Designing a nanobody against a phage XkdN-like protein

The target is a phage XkdN-like protein from Oscillospiraceae, possibly a single domain of it. Its site combines helices, a pair of strands and nearby loops. All structures and binding effects described here are computed, and none has been measured.

Target sequence: MNLTEMLLASDISEFSMPERELEIKRLSNLYRHPFVITFRAIRPDEEEEIQRDCMTITKDGVDLDSSRMKYSTAAKCILSPDIRNKELQKKFNAENHMELLKKMFLIGEVSAVYDQIQELSGYGKDKVEEIKNL

Starting nanobody sequence: EVQLVESGGGVVQPGGSLRLSCVASRIPVIMHFMAWYRQTPGNQRDWLATILPNGVKLYADSVKGRFTVSRDNAKNTVYLQMNSLRPEDTALYYCRDLLDDYWGQGTLVTVSS

Predicted structure:
């Protein structure tokens, strides 16, 4: 059976975006309960849009707003908690989901989430392997 | 701790070629925005090339067509292939991670007769 036939026979519900969980220990301690966020891999078009918004190309180099890129990526990919919930935004006195994200999480926590999203999205070591011994 | 270690510098005649390497630790170069710069004494660092995570390559006009940036994910290494070298290419060459703003220590390239 070739790859096309295998894909046609597969259950398409198994082709969901990869997801991962990460515990935010500071918040677990604050609430005395495991504070575990859930996030997904970034879609290619989402990543392209974020890079376009965060990167400026000039004759003198590339200017990258890395903080904005990490926050925008996290905001796209976080599934739980629901940072788009209006009642949650109001509770934290946030006007939108980006402000809520910035009020709830430390910079280092967002950076760690960003790194995990990138790994989950297929970047990093051993995600694609050359066939050498056949 | 992130480290970027450049190598491959040396002495070469005008018209010659060199390939610089930047080996990264604790960051995957394929997930980062990796760049090459160079510096002569008393001057600011000049940008040369950047390679994006998606593989897009960008070059300064002064080196376009002569220099090529590339990477090897298996070795976690970024390269700068320098062809048709000129005396004005003599400098200390640096690798940089734009995403987290790390710099290497540099590798010296000397182009002279």
């Amino acid at each position: 059976m070739n790859l096309t036939e295998m894909l046609l026979a597969s259950d398409i519900s198994e082709f969901s975006m990869p997801e991962r969980e990460l515990e935010i220990k500071r918040l677990s301690n604050l609430y005395r309960h495991p504070f575990v966020i859930t996030f997904r891999a970034i879609r290619p078009d989402e990543e392209e849009e974020i890079q376009r918004d965060c990167m400026t190309i000039t004759k003198d180099g590339v200017d990258l707003d890395s903080s904005r890129m990490k926050y925008s990526t996290a905001a796209k990919c976080i599934l739980s908690p629901d940072i788009r919930n209006k009642e949650l935004q109001k509770k934290f006195n946030a006007e939108n989901h980006m402000e809520l994200l910035k009020k709830m999480f430390l910079i280092g926590e967002v950076s760690a989430v960003y790194d995990q999203i990138q790994e989950l999205s297929g970047y990093g070591k051993d995600k694609v392997e050359e066939i050498k011994n056949l | 701790e992130v480290q970027l270690v450049e190598s491959g510098g040396g002495v070469v005649q005008p018209g010659g070629s060199l390939r610089l390497s930047c080996v990264a630790s604790r960051i995957p170069v394929i997930m980062h925005f990796m760049a090459w710069y160079r510096q002569t004494p008393g001057n600011q660092r000049d940008w040369l090339a950047t390679i994006l995570p998606n593989g897009v390559k960008l070059y300064a006009d002064s080196v376009k067509g002569r220099f090529t940036v590339s990477r090897d994910n298996a070795k976690n290494t970024v390269y700068l292939q320098m062809n048709s070298l000129r005396p004005e290419d003599t400098a200390l060459y640096y690798c940089r991670d734009l995403l987290d703003d790390y710099w290497g220590q540099g590798t010296l390239v000397t182009v002279s007769s």

Residues are numbered sequentially along each chain, without an antibody numbering scheme. The nanobody meets the site with its three binding loops, CDR1 to CDR3, and with framework residue Trp47. Each design makes swaps in the baseline, the best nanobody so far, and is compared with it.

1. Q: Could swapping phenylalanine 33 to glutamine and leucine 52 to tryptophan weaken the interaction? A: Yes, it likely weakens it greatly. In the baseline, CDR1's Phe33 rests against target Gln51, Met55, Leu64 and Met69, and CDR2's Leu52 touches target Met55. The new design has no reliable bound arrangement. Polar glutamine may suit this greasy patch poorly, but the two swaps are not separated here.

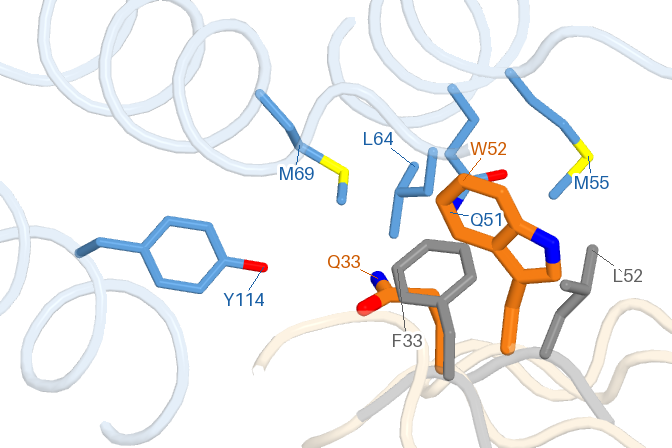
Phenylalanine 33 to glutamine and leucine 52 to tryptophan near target Gln51, Met55, Leu64 and Met69, with old side chains gray, new ones orange and target residues blue. Each close-up shows one of several predicted models, with close polar atoms joined by dashes; the text goes by what most predictions agree on, which may be fewer bonds.

2. Q: Assuming a design with proline 53 to glycine and leucine 99 to phenylalanine were built, would it beat the baseline? A: Probably not; it is predicted to fall short. In CDR2, Gly53 loses proline's contact with target Tyr123. In CDR3, Phe99 keeps leucine's backbone hydrogen bond to target Ser66 and its packing on Lys70 and Tyr114, and also reaches Leu64 and Met69. Glycine may loosen its loop, or the ring may fit awkwardly despite touching more.

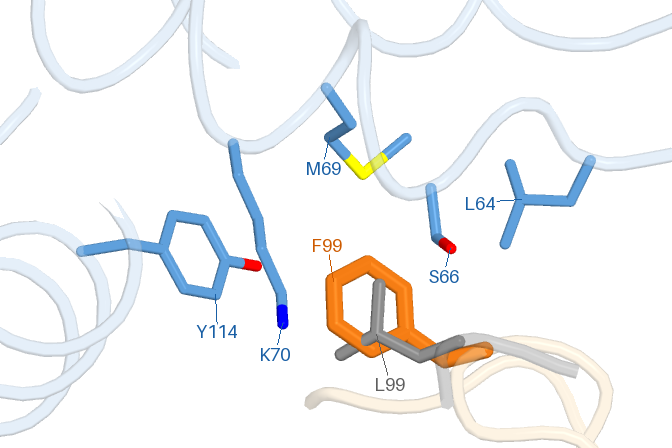
Leucine 99 to phenylalanine, with target Leu64, Ser66, Met69, Lys70 and Tyr114.

3. Q: Which direction does affinity move with methionine 31 to tyrosine and aspartate 100 to tryptophan? A: Sharply downward, by prediction. CDR1's Tyr31 keeps methionine's contacts with target Gln118 and Tyr123, adds Asp115 and Glu119, and hydrogen-bonds to the Tyr123 backbone. CDR3's Trp100 touches target Ser111 but gives up aspartate's salt bridge to Lys70. That lost charge pair is a plausible cause, though binder Pro53 also leaves target Tyr123.

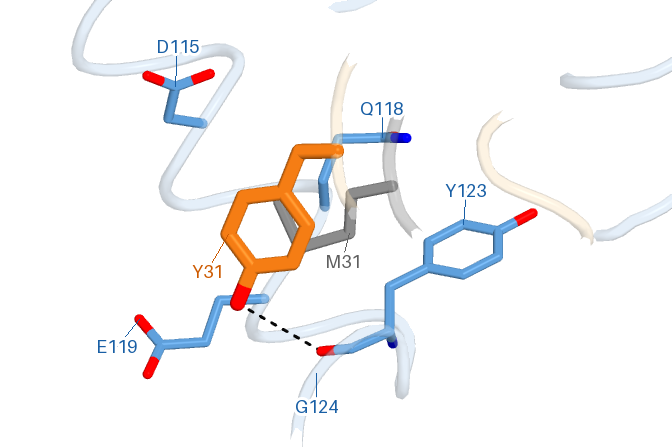
Methionine 31 to tyrosine, with target Asp115, Gln118, Glu119 and Tyr123.

4. Q: If methionine 31 to arginine were adopted, would it be worth keeping? A: Not especially; predicted binding barely changes. Arginine's long chain lies against target Gln118 and Tyr123, as methionine does, and extends to Glu119. Its positive tip forms no salt bridge here, which may explain the lack of gain.

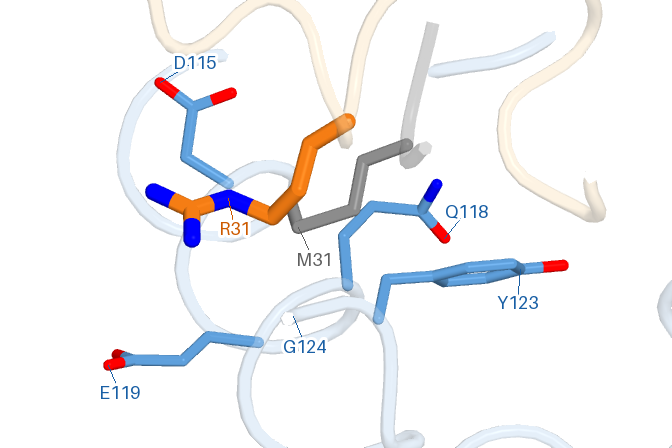
Methionine 31 to arginine, with target Asp115, Gln118, Glu119 and Tyr123.

5. Q: Is binding enhanced by proline 53 to threonine? A: No, it is expected to be essentially unaltered. Threonine preserves the contact with target Tyr123 and adds a hydrogen bond to Gln51. Such a bond may do little more than replace one with water. The starting nanobody remains the baseline.

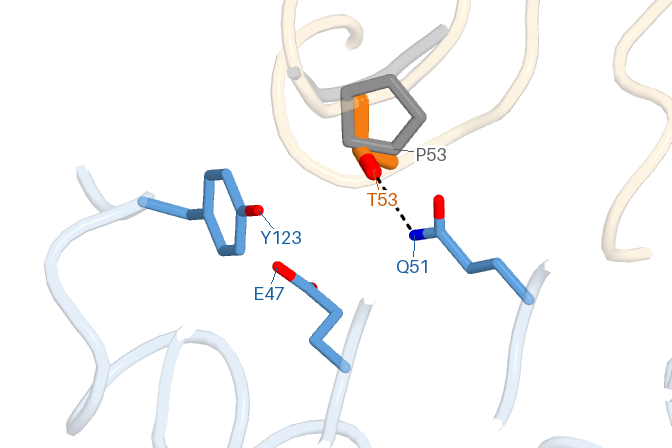
Proline 53 to threonine, with target Glu47, Gln51 and Tyr123.

6. Q: Could methionine 31 to arginine together with leucine 58 to tyrosine weaken the interaction? A: Unlikely; the pair is predicted to strengthen it. Arg31 now forms a salt bridge with target Asp115 and a hydrogen bond to the Tyr123 backbone. In CDR2, Tyr58 covers target Val62 as well as the Ile57 that leucine touches. Since arginine alone makes little difference, tyrosine seems to contribute, perhaps in cooperation with it. Both swaps enter the baseline.

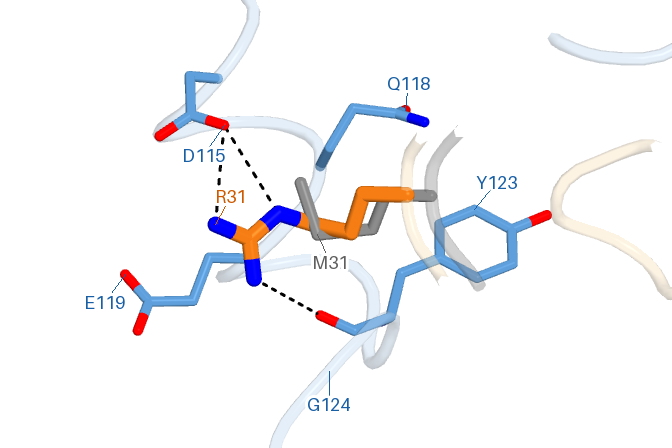
Methionine 31 to arginine, with target Asp115, Gln118, Glu119 and Tyr123.

7. Q: Assuming a design with leucine 98 to phenylalanine and leucine 99 to phenylalanine were built, would it beat the baseline? A: Probably not; it is predicted to fall far short. In CDR3, Leu98 sits on target Val62, and Leu99 lies against target Ser66, Lys70 and Tyr114. With both replaced, no dependable placement emerges. Adjacent rigid rings may be too bulky for this surface.

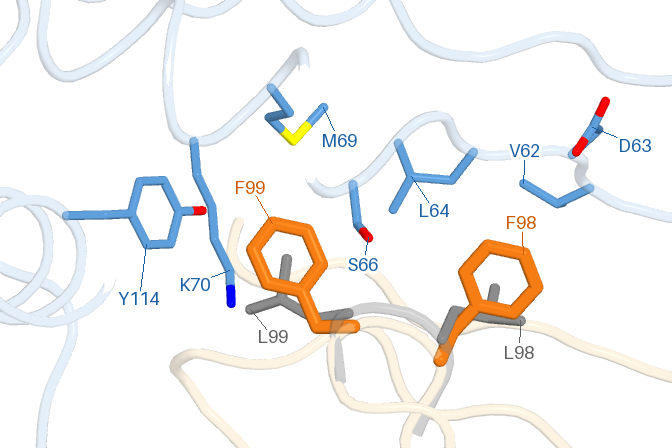
Leucines 98 and 99 to phenylalanine, with target Val62, Ser66, Lys70 and Tyr114.

8. Q: Which direction does affinity move with isoleucine 30 to glycine and phenylalanine 33 to tyrosine? A: Upward, by prediction. Tyr33 keeps the ring against target Met55, Leu64 and Met69, while its hydroxyl allows a hydrogen bond to Gln51. CDR1 position 30 only grazes the target before and after. Framework Asn73 gains contact with target Gly124, and binder Arg31 loses its bond to the target backbone. The hydroxyl is an appealing explanation, but glycine may also help by reshaping the loop. Both swaps are carried forward.

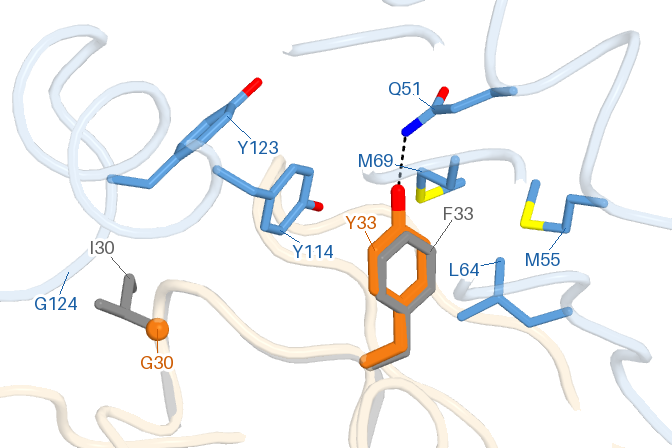
Phenylalanine 33 to tyrosine and isoleucine 30 to glycine, with target Gln51, Met55, Leu64, Met69 and Gly124.

9. Q: If proline 28 to aspartate were adopted, would it be worth keeping? A: Yes, predicted binding improves. Proline in CDR1 scarcely reaches target Asp115, whereas Asp28 lies against target Gly124 and hydrogen-bonds to the Lys125 backbone. A short polar side chain seems well suited to securing this target loop. The swap joins the baseline.

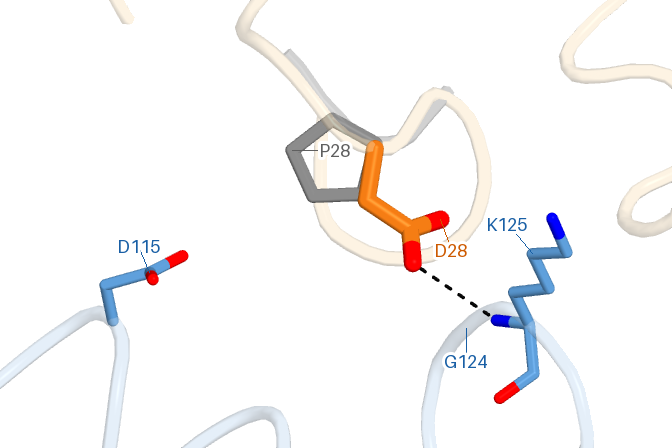
Proline 28 to aspartate, with target Asp115, Gly124 and Lys125.

10. Q: Is binding enhanced by histidine 32 to phenylalanine and tyrosine 58 to lysine? A: No, it is expected to diminish. CDR1's His32 brushes target Asp115, while Phe32 makes no lasting contact. Of tyrosine's target partners Met55, Ile57 and Val62, Lys58 retains only Ile57. Binder Arg31 also loses its salt bridge to target Asp115. Either a disturbed CDR1 or a charge beside the greasy strands could be responsible.

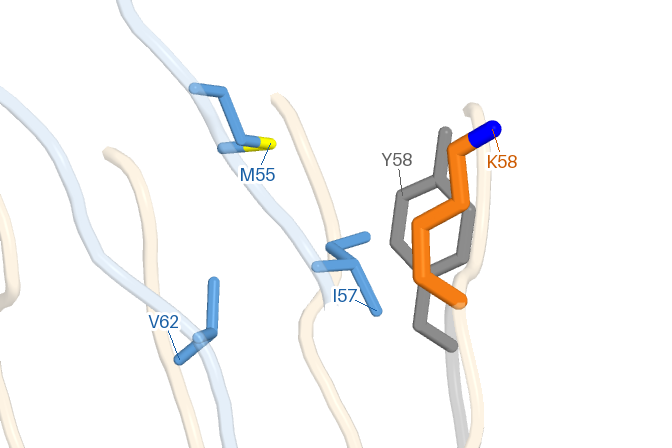
Tyrosine 58 to lysine, with target Met55, Ile57 and Val62.

11. Q: Could asparagine 54 to serine and tyrosine 58 to isoleucine weaken the interaction? A: Unlikely; predicted binding stays similar. In CDR2, the smaller Ser54 nearly loses asparagine's contact with target Tyr123, and Ile58 touches only target Ile57. Tyrosine's wider reach therefore seems dispensable in this setting, and the contacts alone do not explain why its loss costs so little.

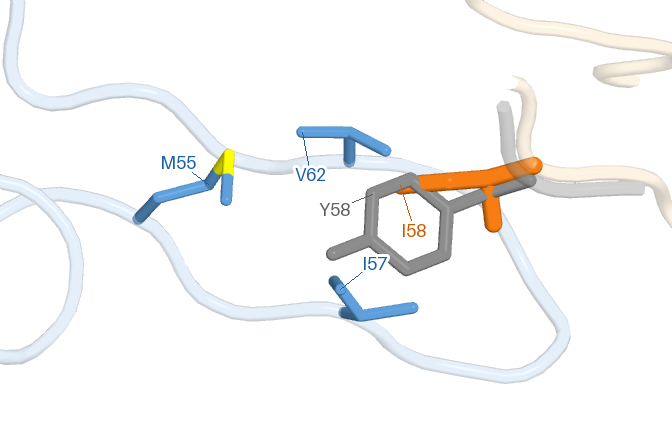
Tyrosine 58 to isoleucine, with target Met55, Ile57 and Val62.

12. Q: Assuming a design with aspartate 28 to tyrosine and arginine 31 to glutamine were built, would it beat the baseline? A: Probably not; it is predicted to fall short. Tyr28 only skims target Gly124 and lacks the bond to the Lys125 backbone. Neutral Gln31 hydrogen-bonds to the target's Tyr123 backbone but cannot replace the salt bridge to Asp115. Either loss could account for the decline.

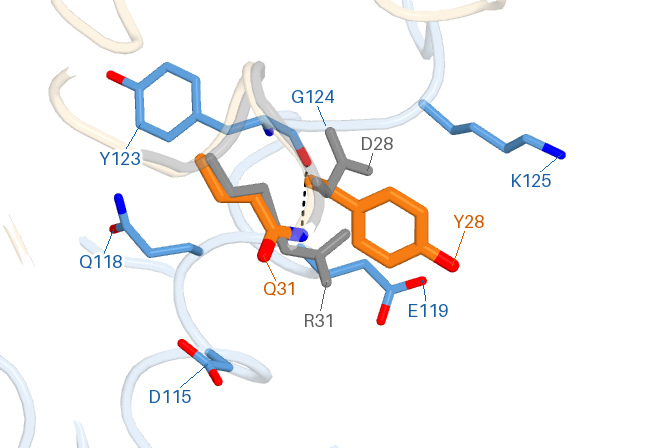
Aspartate 28 to tyrosine and arginine 31 to glutamine, with target Asp115, Tyr123, Gly124 and Lys125.

13. Q: Which direction does affinity move with proline 53 to phenylalanine and tyrosine 58 to threonine? A: Steeply downward, by prediction. Phe53 stays on target Tyr123 and reaches Glu47, placing a nonpolar ring against a charged residue. Thr58 keeps only target Ile57. Isoleucine does the same in design 11 without evident cost, so the cause may be bulk at 53 or threonine's smaller, more polar side chain.

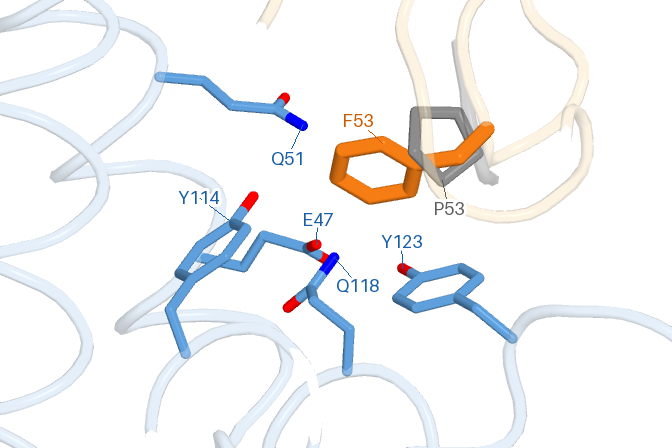
Proline 53 to phenylalanine, with target Glu47, Gln51 and Tyr123.

14. Q: If arginine 31 to threonine were adopted, would it be worth keeping? A: No, predicted binding declines. Threonine still touches target Gln118 and Tyr123, but loses the Asp115 salt bridge and the Glu119 contact. This lone swap suggests that arginine's reach, charge or both matter in the current baseline.

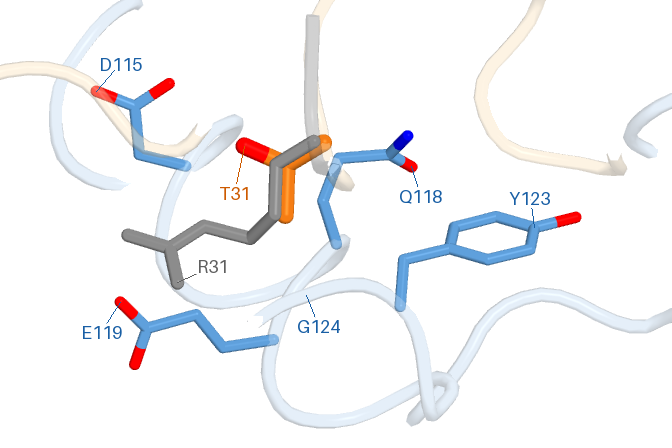
Arginine 31 to threonine, with target Asp115, Gln118, Glu119 and Tyr123.

15. Q: Is binding enhanced by glycine 30 to lysine and leucine 98 to methionine? A: No, it is expected to be greatly diminished. Lys30, like glycine, hardly meets the target, and Met98 adds target Leu64 to Val62. Elsewhere, binder Arg31 switches its salt bridge from target Asp115 to Glu119, binder Asp28 leaves target Gly124, and binder Trp47 leaves target Asp60. These changes suggest a shifted fit, which either swap might cause.

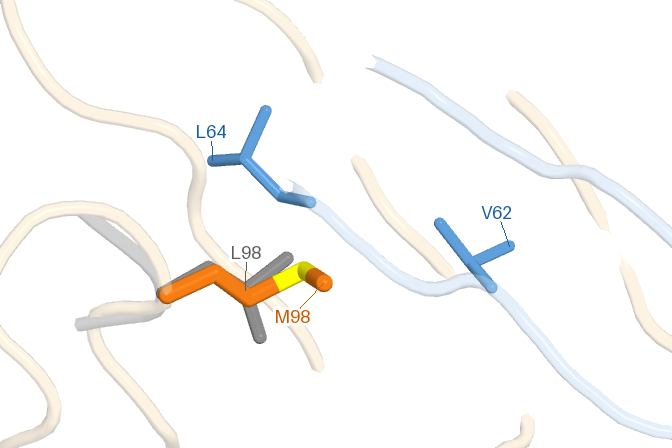
Leucine 98 to methionine, with target Val62 and Leu64.

16. Q: Could leucine 52 to tryptophan weaken the interaction? A: Unlikely; predicted binding stays similar. The larger side chain extends from target Met55 to Gln51 and Ile57. Binder Asp61 gains a backbone hydrogen bond with target Lys59, but binder Thr50 and Tyr58 leave target Val62, so gains and losses may cancel. This tolerance points to glutamine 33 as the likelier problem in design 1, although the baseline differs.

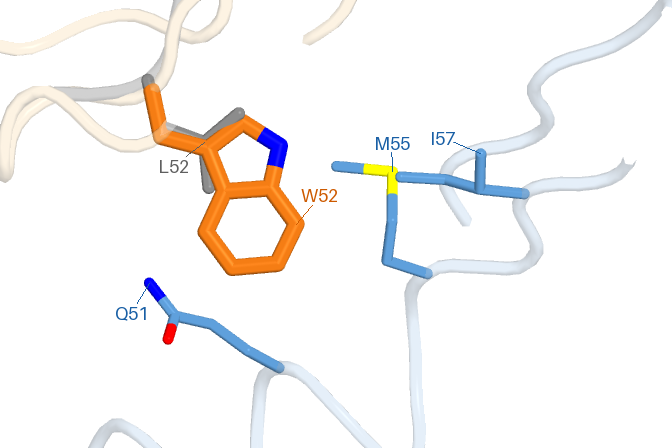
Leucine 52 to tryptophan, with target Gln51, Met55 and Ile57.

17. Q: Assuming a design with arginine 31 to tyrosine and proline 53 to lysine were built, would it beat the baseline? A: Probably not; it is predicted to fall short. Lys53 gains a salt bridge to target Glu47 and a hydrogen bond to Gln118. Tyr31 touches target Asp115 but cannot pair with its charge, and binder Tyr33, Asn54 and Asn73 lose their contacts with target Met55, Tyr123 and Gly124, respectively. The new bonds apparently fail to offset these losses.

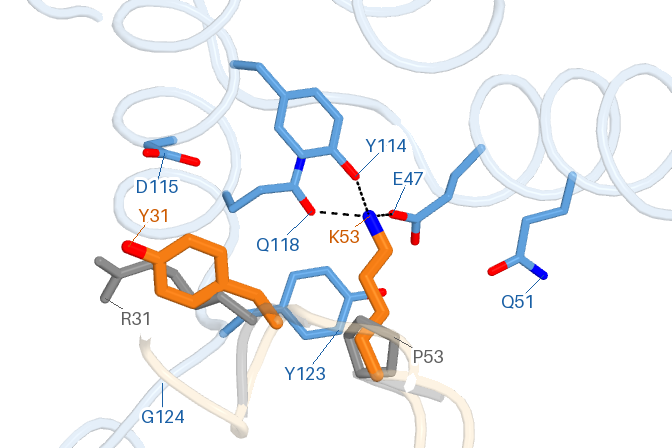
Arginine 31 to tyrosine and proline 53 to lysine, with target Glu47, Asp115, Gln118 and Tyr123.

18. Q: Which direction does affinity move with tyrosine 33 to arginine and leucine 98 to threonine? A: Far downward, by prediction. The swaps remove the ring that covers target Met55, Leu64 and Met69 and bonds to Gln51, along with the leucine on target Val62. No trustworthy bound arrangement results. Charged and polar replacements probably suit these hydrophobic surfaces poorly, though their separate effects are unknown.

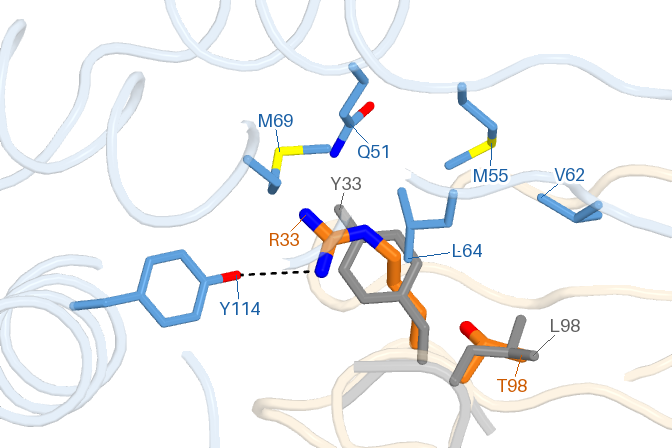
Tyrosine 33 to arginine and leucine 98 to threonine, with target Gln51, Met55, Val62, Leu64 and Met69.

The best overall is design 9, which has a confidently modelled interface and is predicted to bind far better than the start. It carries proline 28 to aspartate, isoleucine 30 to glycine, methionine 31 to arginine, phenylalanine 33 to tyrosine and leucine 58 to tyrosine.

Final nanobody sequence: EVQLVESGGGVVQPGGSLRLSCVASRIDVGRHYMAWYRQTPGNQRDWLATILPNGVKYYADSVKGRFTVSRDNAKNTVYLQMNSLRPEDTALYYCRDLLDDYWGQGTLVTVSS

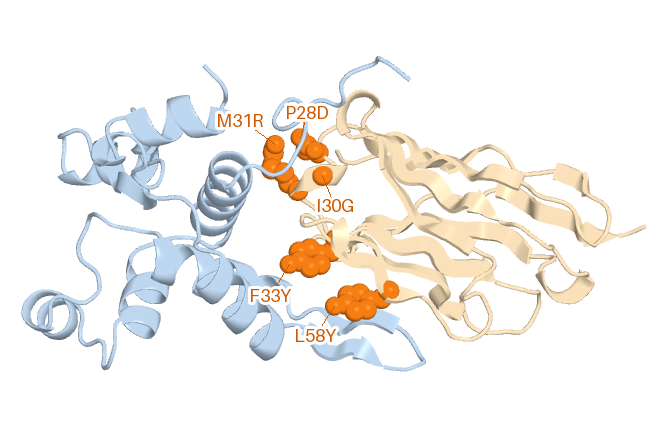
The whole final complex, with the target pale blue, the binder pale orange and side chains that differ from the start as orange spheres.

For this target, the predictions favor hydrophobic cover flanked by polar anchors. An aromatic ring at binder position 33, best seen as tyrosine alongside Gly30, covers target Met55, Leu64 and Met69. Binder Trp47, Leu52, Tyr58 and Leu98 cover the target strands, while binder Leu99 meets target Ser66, Lys70 and Tyr114. At the edges, the favored pairings are binder Asp28 with the target's Lys125 backbone, binder Arg31 with target Asp115, and binder Asp100 with target Lys70. Position 53 does well with compact proline or threonine, and there is room for tryptophan at 52 or, alongside Ser54, isoleucine at 58.

The predictions argue against shortening Arg31 to threonine. More tentatively, because these swaps come in pairs, they disfavor replacing the ring at 33 with a polar or charged chain, changing Leu98, Leu99 or Asp100, and putting glycine or a large residue at 53. Added contacts alone are a poor guide, since they often come with the loss of others.